# Changing an antibody against a Bacteroidales helix-turn-helix protein

The target is a helix-turn-helix protein from Bacteroidales: MTRIKEILKEKGMTVNQLADMLDISRQALSKQIQGKMLVETAQRIADALSVPMWQLFASPSDIQKADGSLVCPKCGTPLELKIKE

The starting antibody Fv, numbered sequentially along each chain: VH: EVQLLESGGGLVQPGGSLRLSCAASGFTFSNYAMSWVRQAPGKGLEWVSAIDSSRGETYYADSVKGRFTISRDNSKNTLYLQMNSLRDEDTAVYYCAKDQYPNDFGSLLDWGQGTLVTVSS VL: DIQMTQSPSSLSASVGDRVTITCQASQDIWPLLNWYQQRPGKAPKLLIFEDDFLQTGVPSRFSGSGSGTDFTFTISSLQPEDIATYYCQQDLEVPFTFGQGTKLEIK

Structure prediction before any mutation:
């Protein structure tokens, strides 16, 4: 399960626009989003969206746990987030 | 302003043929996929055929495959549907439609007013 | 082929009512689902594409949402000019099938 739809919504971006950036059809991209995603595919999508790959699977707020502990859900690496004001 | 104008509809006997035309203006015709969608009197929309912009690949609903041929002439900004071996169930208003996206197809943004084809003995 | 099942086939509502129409696909098509409006005697008009994007010039009372196989079209406050038949359509795979339509009438 990914957050790609949420990220597209936050950016005001259509699937067509992302597909154009990836040089694939809307139909091909939609199938990639629906299915299990290879790490390579996830990285290409994350790069096109200008977000770290972990954000495709978790929101920044979902990662911040009690006591301020913040880790990447995939690798366990400590993460730091900045809230823009 | 995008404009699509269908013509060539009419009354034809079963087994007959008709060629529909769709004159297009107001956009770069060669950049967009084009489709035919039909609607039998009092019924819903049925996708019939499409032709893409890049290689001119053609696609058909099973109900018309082998009998209908979609084509385009980019120099005349015209889409065609050659309909052969017509049957009673082909009676419908036929709409010409332009895709929303230049590099893809399926999302039909601009539509003509339709041309009526009646297949009757 | 991907089958599209629309519900209800018809409905009556009063001006100002919230109207909801659903569309179910025989397989996962998200987000490639479009909604069209066809007023009596007119050609169809694209209202919503890619599940929930409003086409330019479409009033904000229209909205879409969905996931996987299940999609919803909503008119937040029905207006007299919204009398039409509404169709969903998938554009994931040819043939780009339409739902059977929902005829909307004003009480």

All structures and outcomes here come from computer prediction, so real binding may differ.

## Mutant 1

The changes are light-chain D28N and E50M. Asp28 in CDR-L1 contacts the target's Gln34, while Glu50 in CDR-L2 hydrogen-bonds to the target backbone at Val15 and Asn16.

Predicted affinity falls. Asn28 only grazes Gln34, and Met50 makes just a backbone hydrogen bond to target Lys5. Methionine cannot replace a carboxylate's hydrogen bonds, which may explain part of the loss.

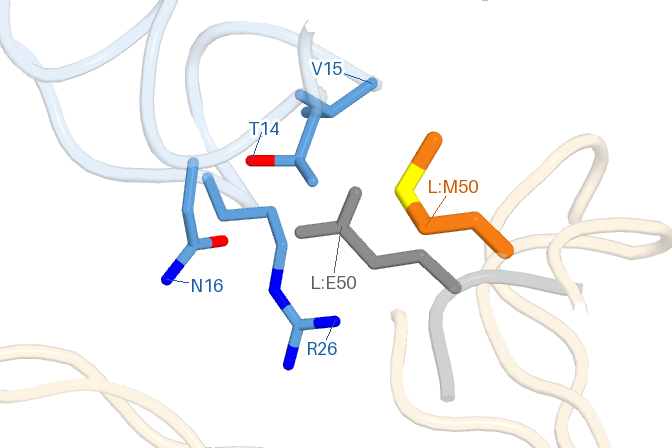
Light-chain E50M near target Val15 and Asn16, with the old side chain gray, the new one orange and the target blue. These views use one predicted model apiece and draw its polar contacts as dashes; a bond that most other predictions lack is treated as absent in the text.

## Mutant 2

Light-chain P31M and E50V replace two residues that rest against target Val15.

This mutant is a far poorer predicted binder, and the calculation cannot place it reliably. Losing Glu50's hydrogen bonds is a plausible cause, though the longer Met31 could also interfere.

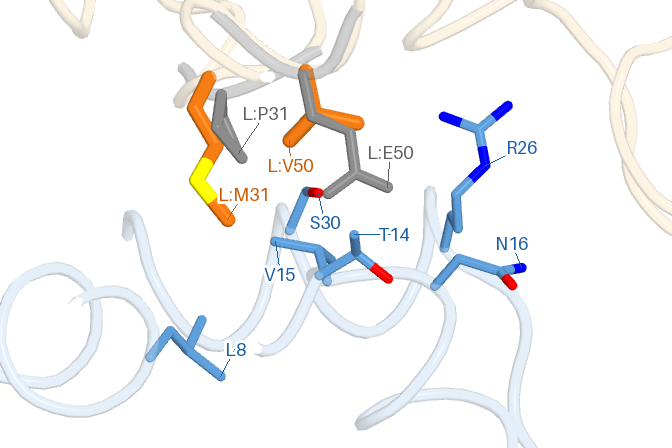
Light-chain E50V and P31M laid onto the parent's pose, near target Val15 and Asn16.

## Mutant 3

Light-chain E50Q, D52Q, F53Q and E93Y come together. Besides Glu50, they replace Asp52 and Glu93, which form salt bridges with target Lys9 and Lys31, and Phe53, which lies against target Met13 and Thr14.

The calculation strongly disfavors the set and finds no dependable binding arrangement. Removing three negative charges opposite a lysine- and arginine-bearing surface may be too much.

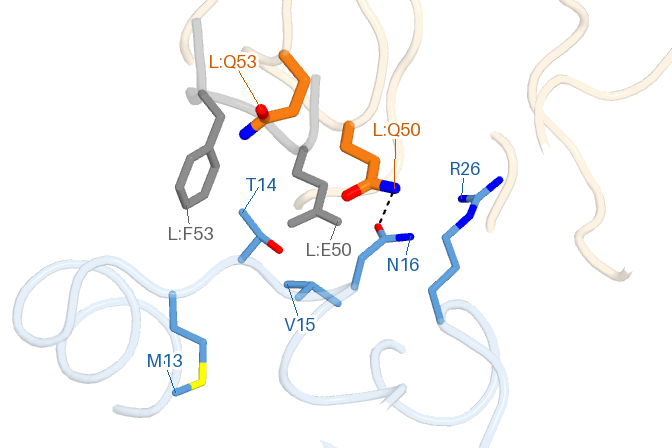
Light-chain E50Q and F53Q with target Met13, Thr14, Val15 and Asn16.

## Mutant 4

Light-chain E50Y, D52W and F53S alter the same CDR-L2 contacts, while L92T replaces a CDR-L3 leucine touching target Gln27 and Lys31.

The mutant is predicted to bind worse. Tyr50 settles against target Asn16 and Arg26, and Trp52 against Lys5, Leu8 and Val15, but Ser53 and Thr92 make little contact. Light-chain Asp91 also loses its salt bridge to Arg26. Aromatic packing apparently does not repay the lost polar bonds.

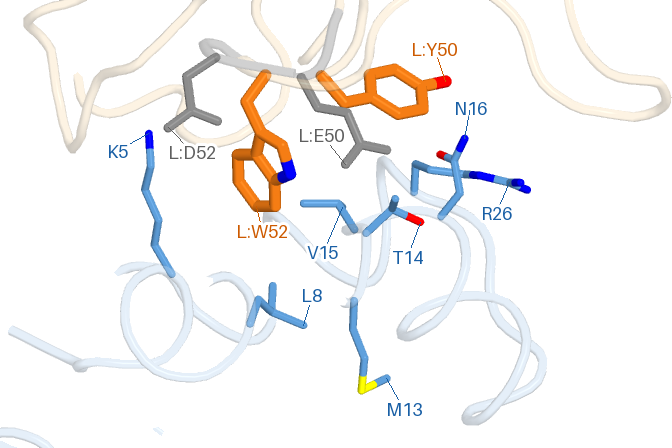
Light-chain E50Y and D52W with target Lys5, Leu8, Val15, Asn16 and Arg26.

## Mutant 5

Heavy-chain Y101R and S107R join light-chain F49S and D91N. Tyr101 in CDR-H3 leans on target Asn16 and Arg26, and Asp91 pairs with that arginine. Ser107 and the framework's Phe49 only brush the target.

Predicted affinity falls. Arg107 reaches target Thr14, but Arg101 and Ser49 find no stable partner. Both Asp91's and heavy-chain Asp104's salt bridges to Arg26 disappear, suggesting that a more positive binder suits this spot poorly.

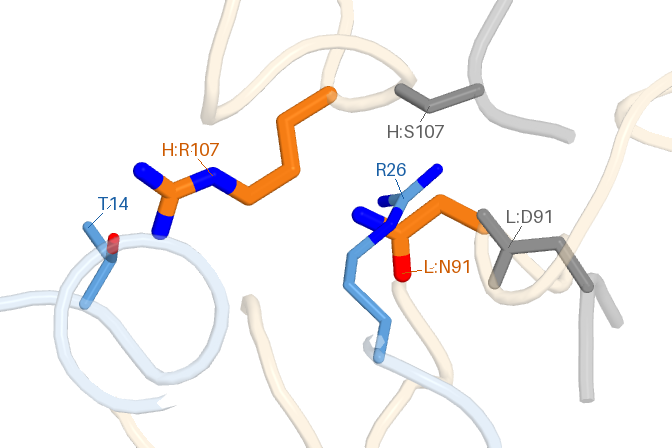
Light-chain D91N and heavy-chain S107R with target Thr14 and Arg26.

## Mutant 6

Heavy-chain D104Q is paired with light-chain L92N. Asp104 forms a salt bridge with target Arg26 and hydrogen-bonds to its backbone, while Leu92 touches target Gln27 and Lys31.

The result is a better predicted binder and becomes the parent. Gln104 gives up the salt bridge but keeps the backbone bond, adds hydrogen bonds to target Asp20 and the Ile24 backbone, and rests on Ser25. Asn92 hydrogen-bonds to target Ser30. Amides can both donate and accept hydrogen bonds, which probably suits these polar surroundings.

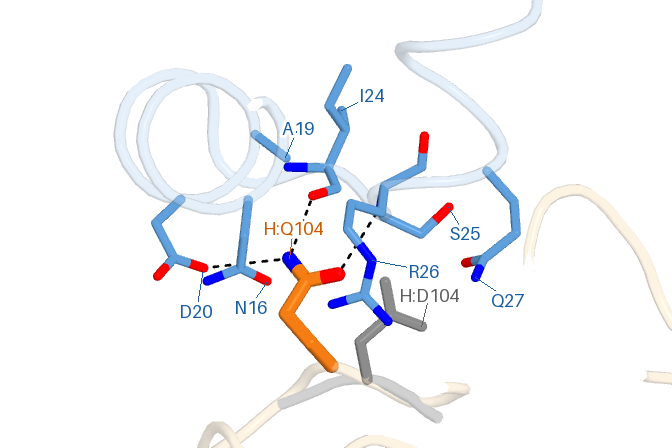
Heavy-chain D104Q with target Asp20, Ile24, Ser25 and Arg26.

## Mutant 7

Next come heavy-chain D52S and light-chain P31V and E93D. Heavy-chain Asp52 has no lasting target contact, Pro31 touches target Lys5 and Val15, and Glu93 pairs with target Lys31.

Predicted affinity rises, and all three changes carry forward. Ser52 stays clear of the target, Asp93 keeps the salt bridge, and Val31 contacts Lys5. Neighboring light-chain Trp30 gains packing against target Ser30 and Gln34, so replacing the rigid proline may let CDR-L1 sit more snugly.

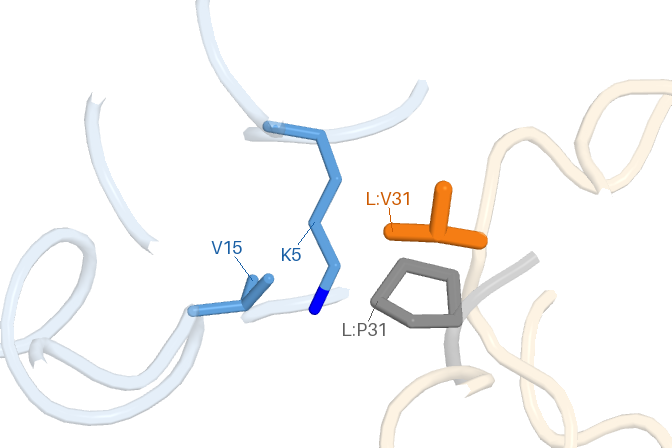
Light-chain P31V with target Lys5 and Val15.

## Mutant 8

Heavy-chain Q104D and light-chain V31P restore two starting residues. In the parent, Gln104 spans target Asp20 and Ile24 through Arg26, and Val31 touches target Lys5.

The calculation disfavors this reversal. Asp104 regains the Arg26 salt bridge but loses the bonds to Asp20 and Ile24. Light-chain Trp30 slips away from target Ile4, Val15 and Ser30. Gln104 and Val31 are thus favored as a pair, though their separate shares are unknown.

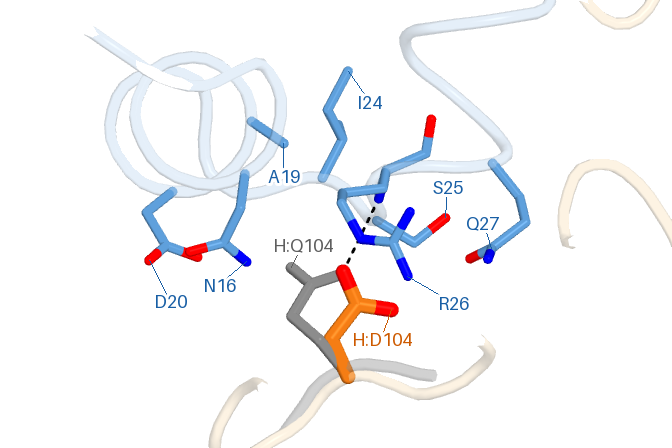
Heavy-chain Q104D with target Asp20, Ile24, Ser25 and Arg26.

## Mutant 9

Heavy-chain S107Y enlarges a residue that skims target Arg26. Light-chain L32T shortens one that sits against target Arg26 and Ser30.

This is a poorer predicted binder. Tyr107 hydrogen-bonds to target Asn16 and packs against Arg26, but Thr32 scarcely reaches the leucine's partners. The lost leucine packing may outweigh the new contacts, or the tyrosine may carry its own cost.

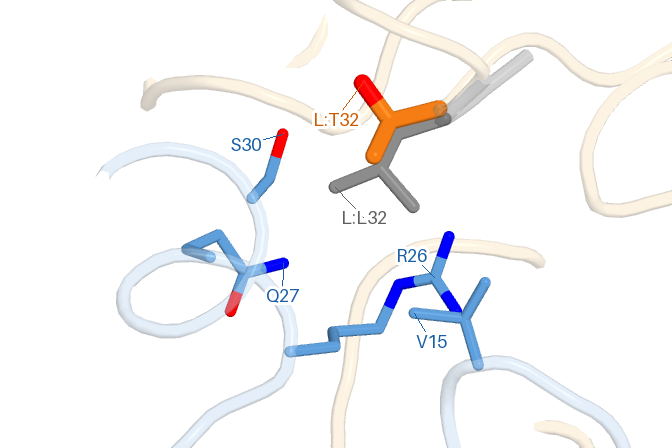
Light-chain L32T with target Val15, Arg26, Gln27 and Ser30.

## Mutant 10

Heavy-chain Y101F and L109A accompany light-chain F53H. Tyr101 touches target Asn16, Leu109 has no regular target contact, and Phe53 lies along target Lys9, Met13 and Thr14.

Predicted affinity is about the same, and the parent stays. Phe101 still packs against Asn16, so the hydroxyl seems dispensable. His53 trades its packing for a hydrogen bond to target Lys5.

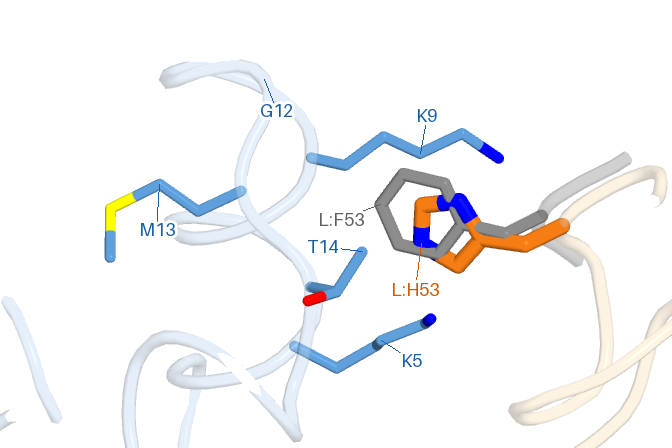
Light-chain F53H with target Lys5, Lys9, Met13 and Thr14.

## Mutant 11

Light-chain E50D and D91S shorten the acid bonded to the target's Val15 and Asn16 backbone and remove the acid paired with target Arg26.

The calculation shows no clear preference, so neither change is kept. Asp50 loses those backbone bonds but takes up a salt bridge with Arg26, while Ser91 hydrogen-bonds to the same arginine. Arg26 may simply need an acidic partner from either position.

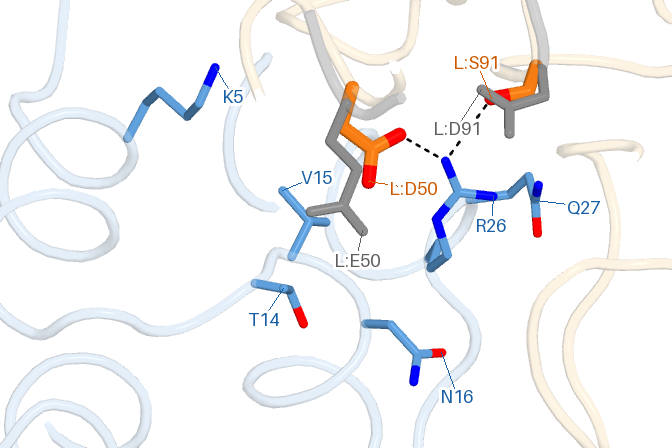
Light-chain E50D and D91S with target Val15, Asn16, Arg26 and Gln27.

## Mutant 12

The light-chain changes are F49L, F53T, D91P and D93R. Both phenylalanines touch target Thr14, and the aspartates pair with target Arg26 and Lys31.

Predicted affinity falls sharply. Leu49 and Thr53 make only glancing contacts, and both salt bridges vanish, although Arg93 hydrogen-bonds to target Gln34. Thinner packing and a more positive CDR-L3 could both contribute.

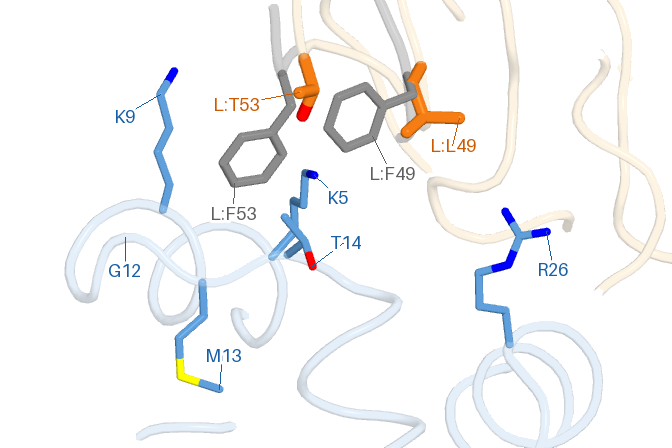
Light-chain F53T and F49L with target Lys5, Met13, Thr14 and Arg26.

## Mutant 13

Heavy-chain Y101I and F105Y are combined with light-chain D52G and D93M. Tyr101 touches target Asn16, and Phe105's backbone bonds to target Arg26 and Gln27. Asp52 pairs with target Lys5 and Lys9, and Asp93 with Lys31.

The combination is predicted to bind worse. Ile101 and Tyr105 preserve their predecessors' contacts, whereas Gly52 and Met93 lose the salt bridges. That points to the light-chain changes, without isolating either.

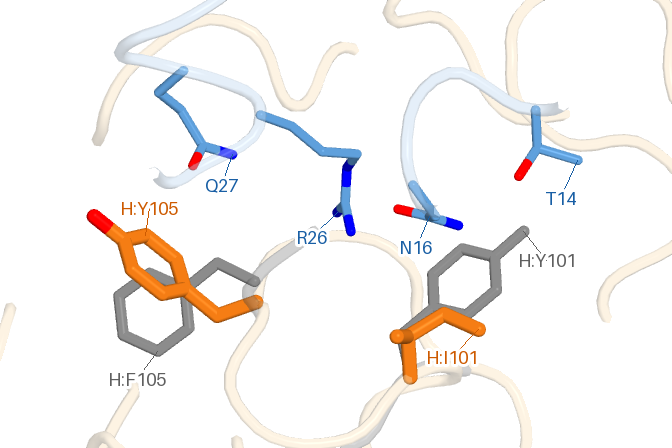
Heavy-chain F105Y and Y101I with target Asn16, Arg26 and Gln27.

## Mutant 14

Heavy-chain Y101N and Q104Y come with light-chain L32W and D91P. Tyr101 contacts target Asn16, while Gln104, Leu32 and Asp91 all engage target Arg26.

The calculation strongly disfavors this mutant. Tyr104 and Trp32 make broad contacts, but Asn101 hardly meets Asn16. Position 104's bonds to the target backbone disappear, as do Asp91's salt bridge and the bond from heavy-chain Phe105 to target Gln27. Large rings and a proline may distort the fit around Arg26.

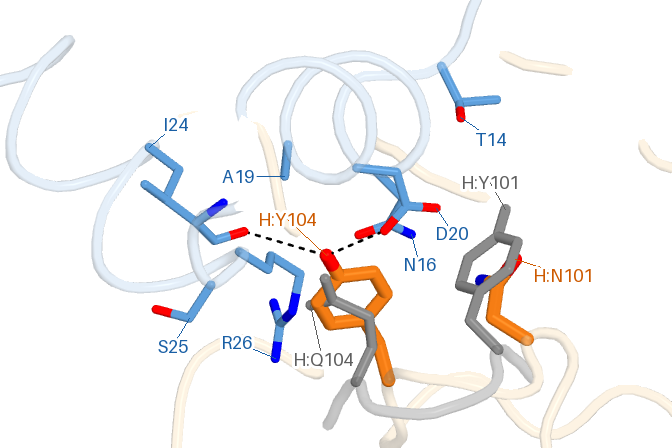
Heavy-chain Q104Y and Y101N with target Asn16, Asp20, Ser25 and Arg26.

## Mutant 15

Heavy-chain Y101F and G106S join light-chain F53H and D93S. Tyr101 touches target Asn16, and Gly106 grazes target Arg26. Phe53 lies along target Lys9, Met13 and Thr14, and Asp93 pairs with Lys31.

Predicted affinity rises, and all four changes are kept. Phe101 holds its contact, while His53 and Ser93 touch the target only lightly. Ser106 and heavy-chain Gln104 now pack against Arg26, and light-chain Glu50 gains a salt bridge to it.

Y101F and F53H brought no gain alongside L109A in mutant 10, so a closer fit around Arg26 through G106S is a plausible, unproven explanation. The Lys31 salt bridge appears expendable, which casts more suspicion on D52G in mutant 13.

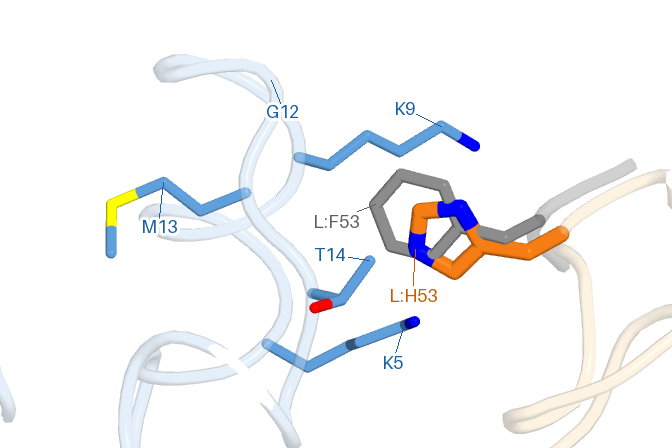
Light-chain F53H with target Lys5, Lys9, Met13 and Thr14.

## What this target wants

Mutant 15 is the best design overall and is predicted to bind far better than the start. It carries heavy-chain D52S, Y101F, D104Q and G106S, and light-chain P31V, F53H, L92N and E93S.

Its sequence: VH: EVQLLESGGGLVQPGGSLRLSCAASGFTFSNYAMSWVRQAPGKGLEWVSAISSSRGETYYADSVKGRFTISRDNSKNTLYLQMNSLRDEDTAVYYCAKDQFPNQFSSLLDWGQGTLVTVSS VL: DIQMTQSPSSLSASVGDRVTITCQASQDIWVLLNWYQQRPGKAPKLLIFEDDHLQTGVPSRFSGSGSGTDFTFTISSLQPEDIATYYCQQDNSVPFTFGQGTKLEIK

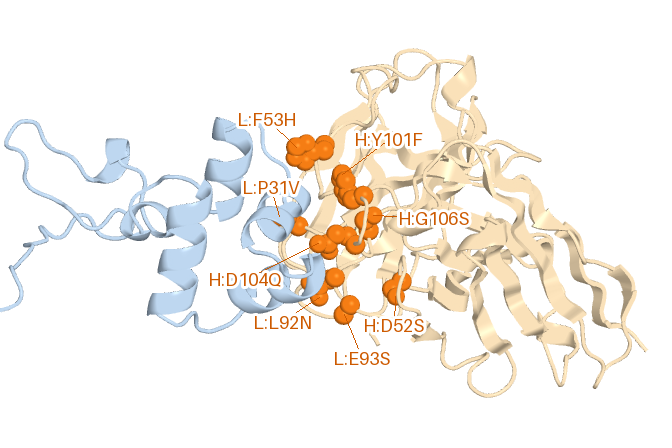
The final complex, with the target pale blue, the binder pale orange and side chains that differ from the start as orange spheres.

The predictions favor an interface centered on target Arg26. Light-chain Glu50 and Asp91 supply negative charge, while light-chain Leu32 and heavy-chain Gln104 and Ser106 pack around it. Gln104 and the backbone of heavy-chain Phe105 add hydrogen bonds along the target's Ile24 to Gln27 stretch.

In the light chain, the calculation favors an acid at position 52 for target Lys5 and Lys9, and a small amide at 92 for target Ser30 and Gln34. Trp30, with Val31 beside it, provides a broad nonpolar face against target Ile4, Val15 and Ile33. Light-chain positions 53 and 93 look more forgiving, and either tyrosine or phenylalanine suits heavy-chain position 101.

The predictions argue against removing the acids at light-chain positions 50 and 52, putting proline at light-chain 91, or placing arginines or extra bulky rings near target Arg26. Each was tested only alongside other changes, so these warnings are inferences from the pattern.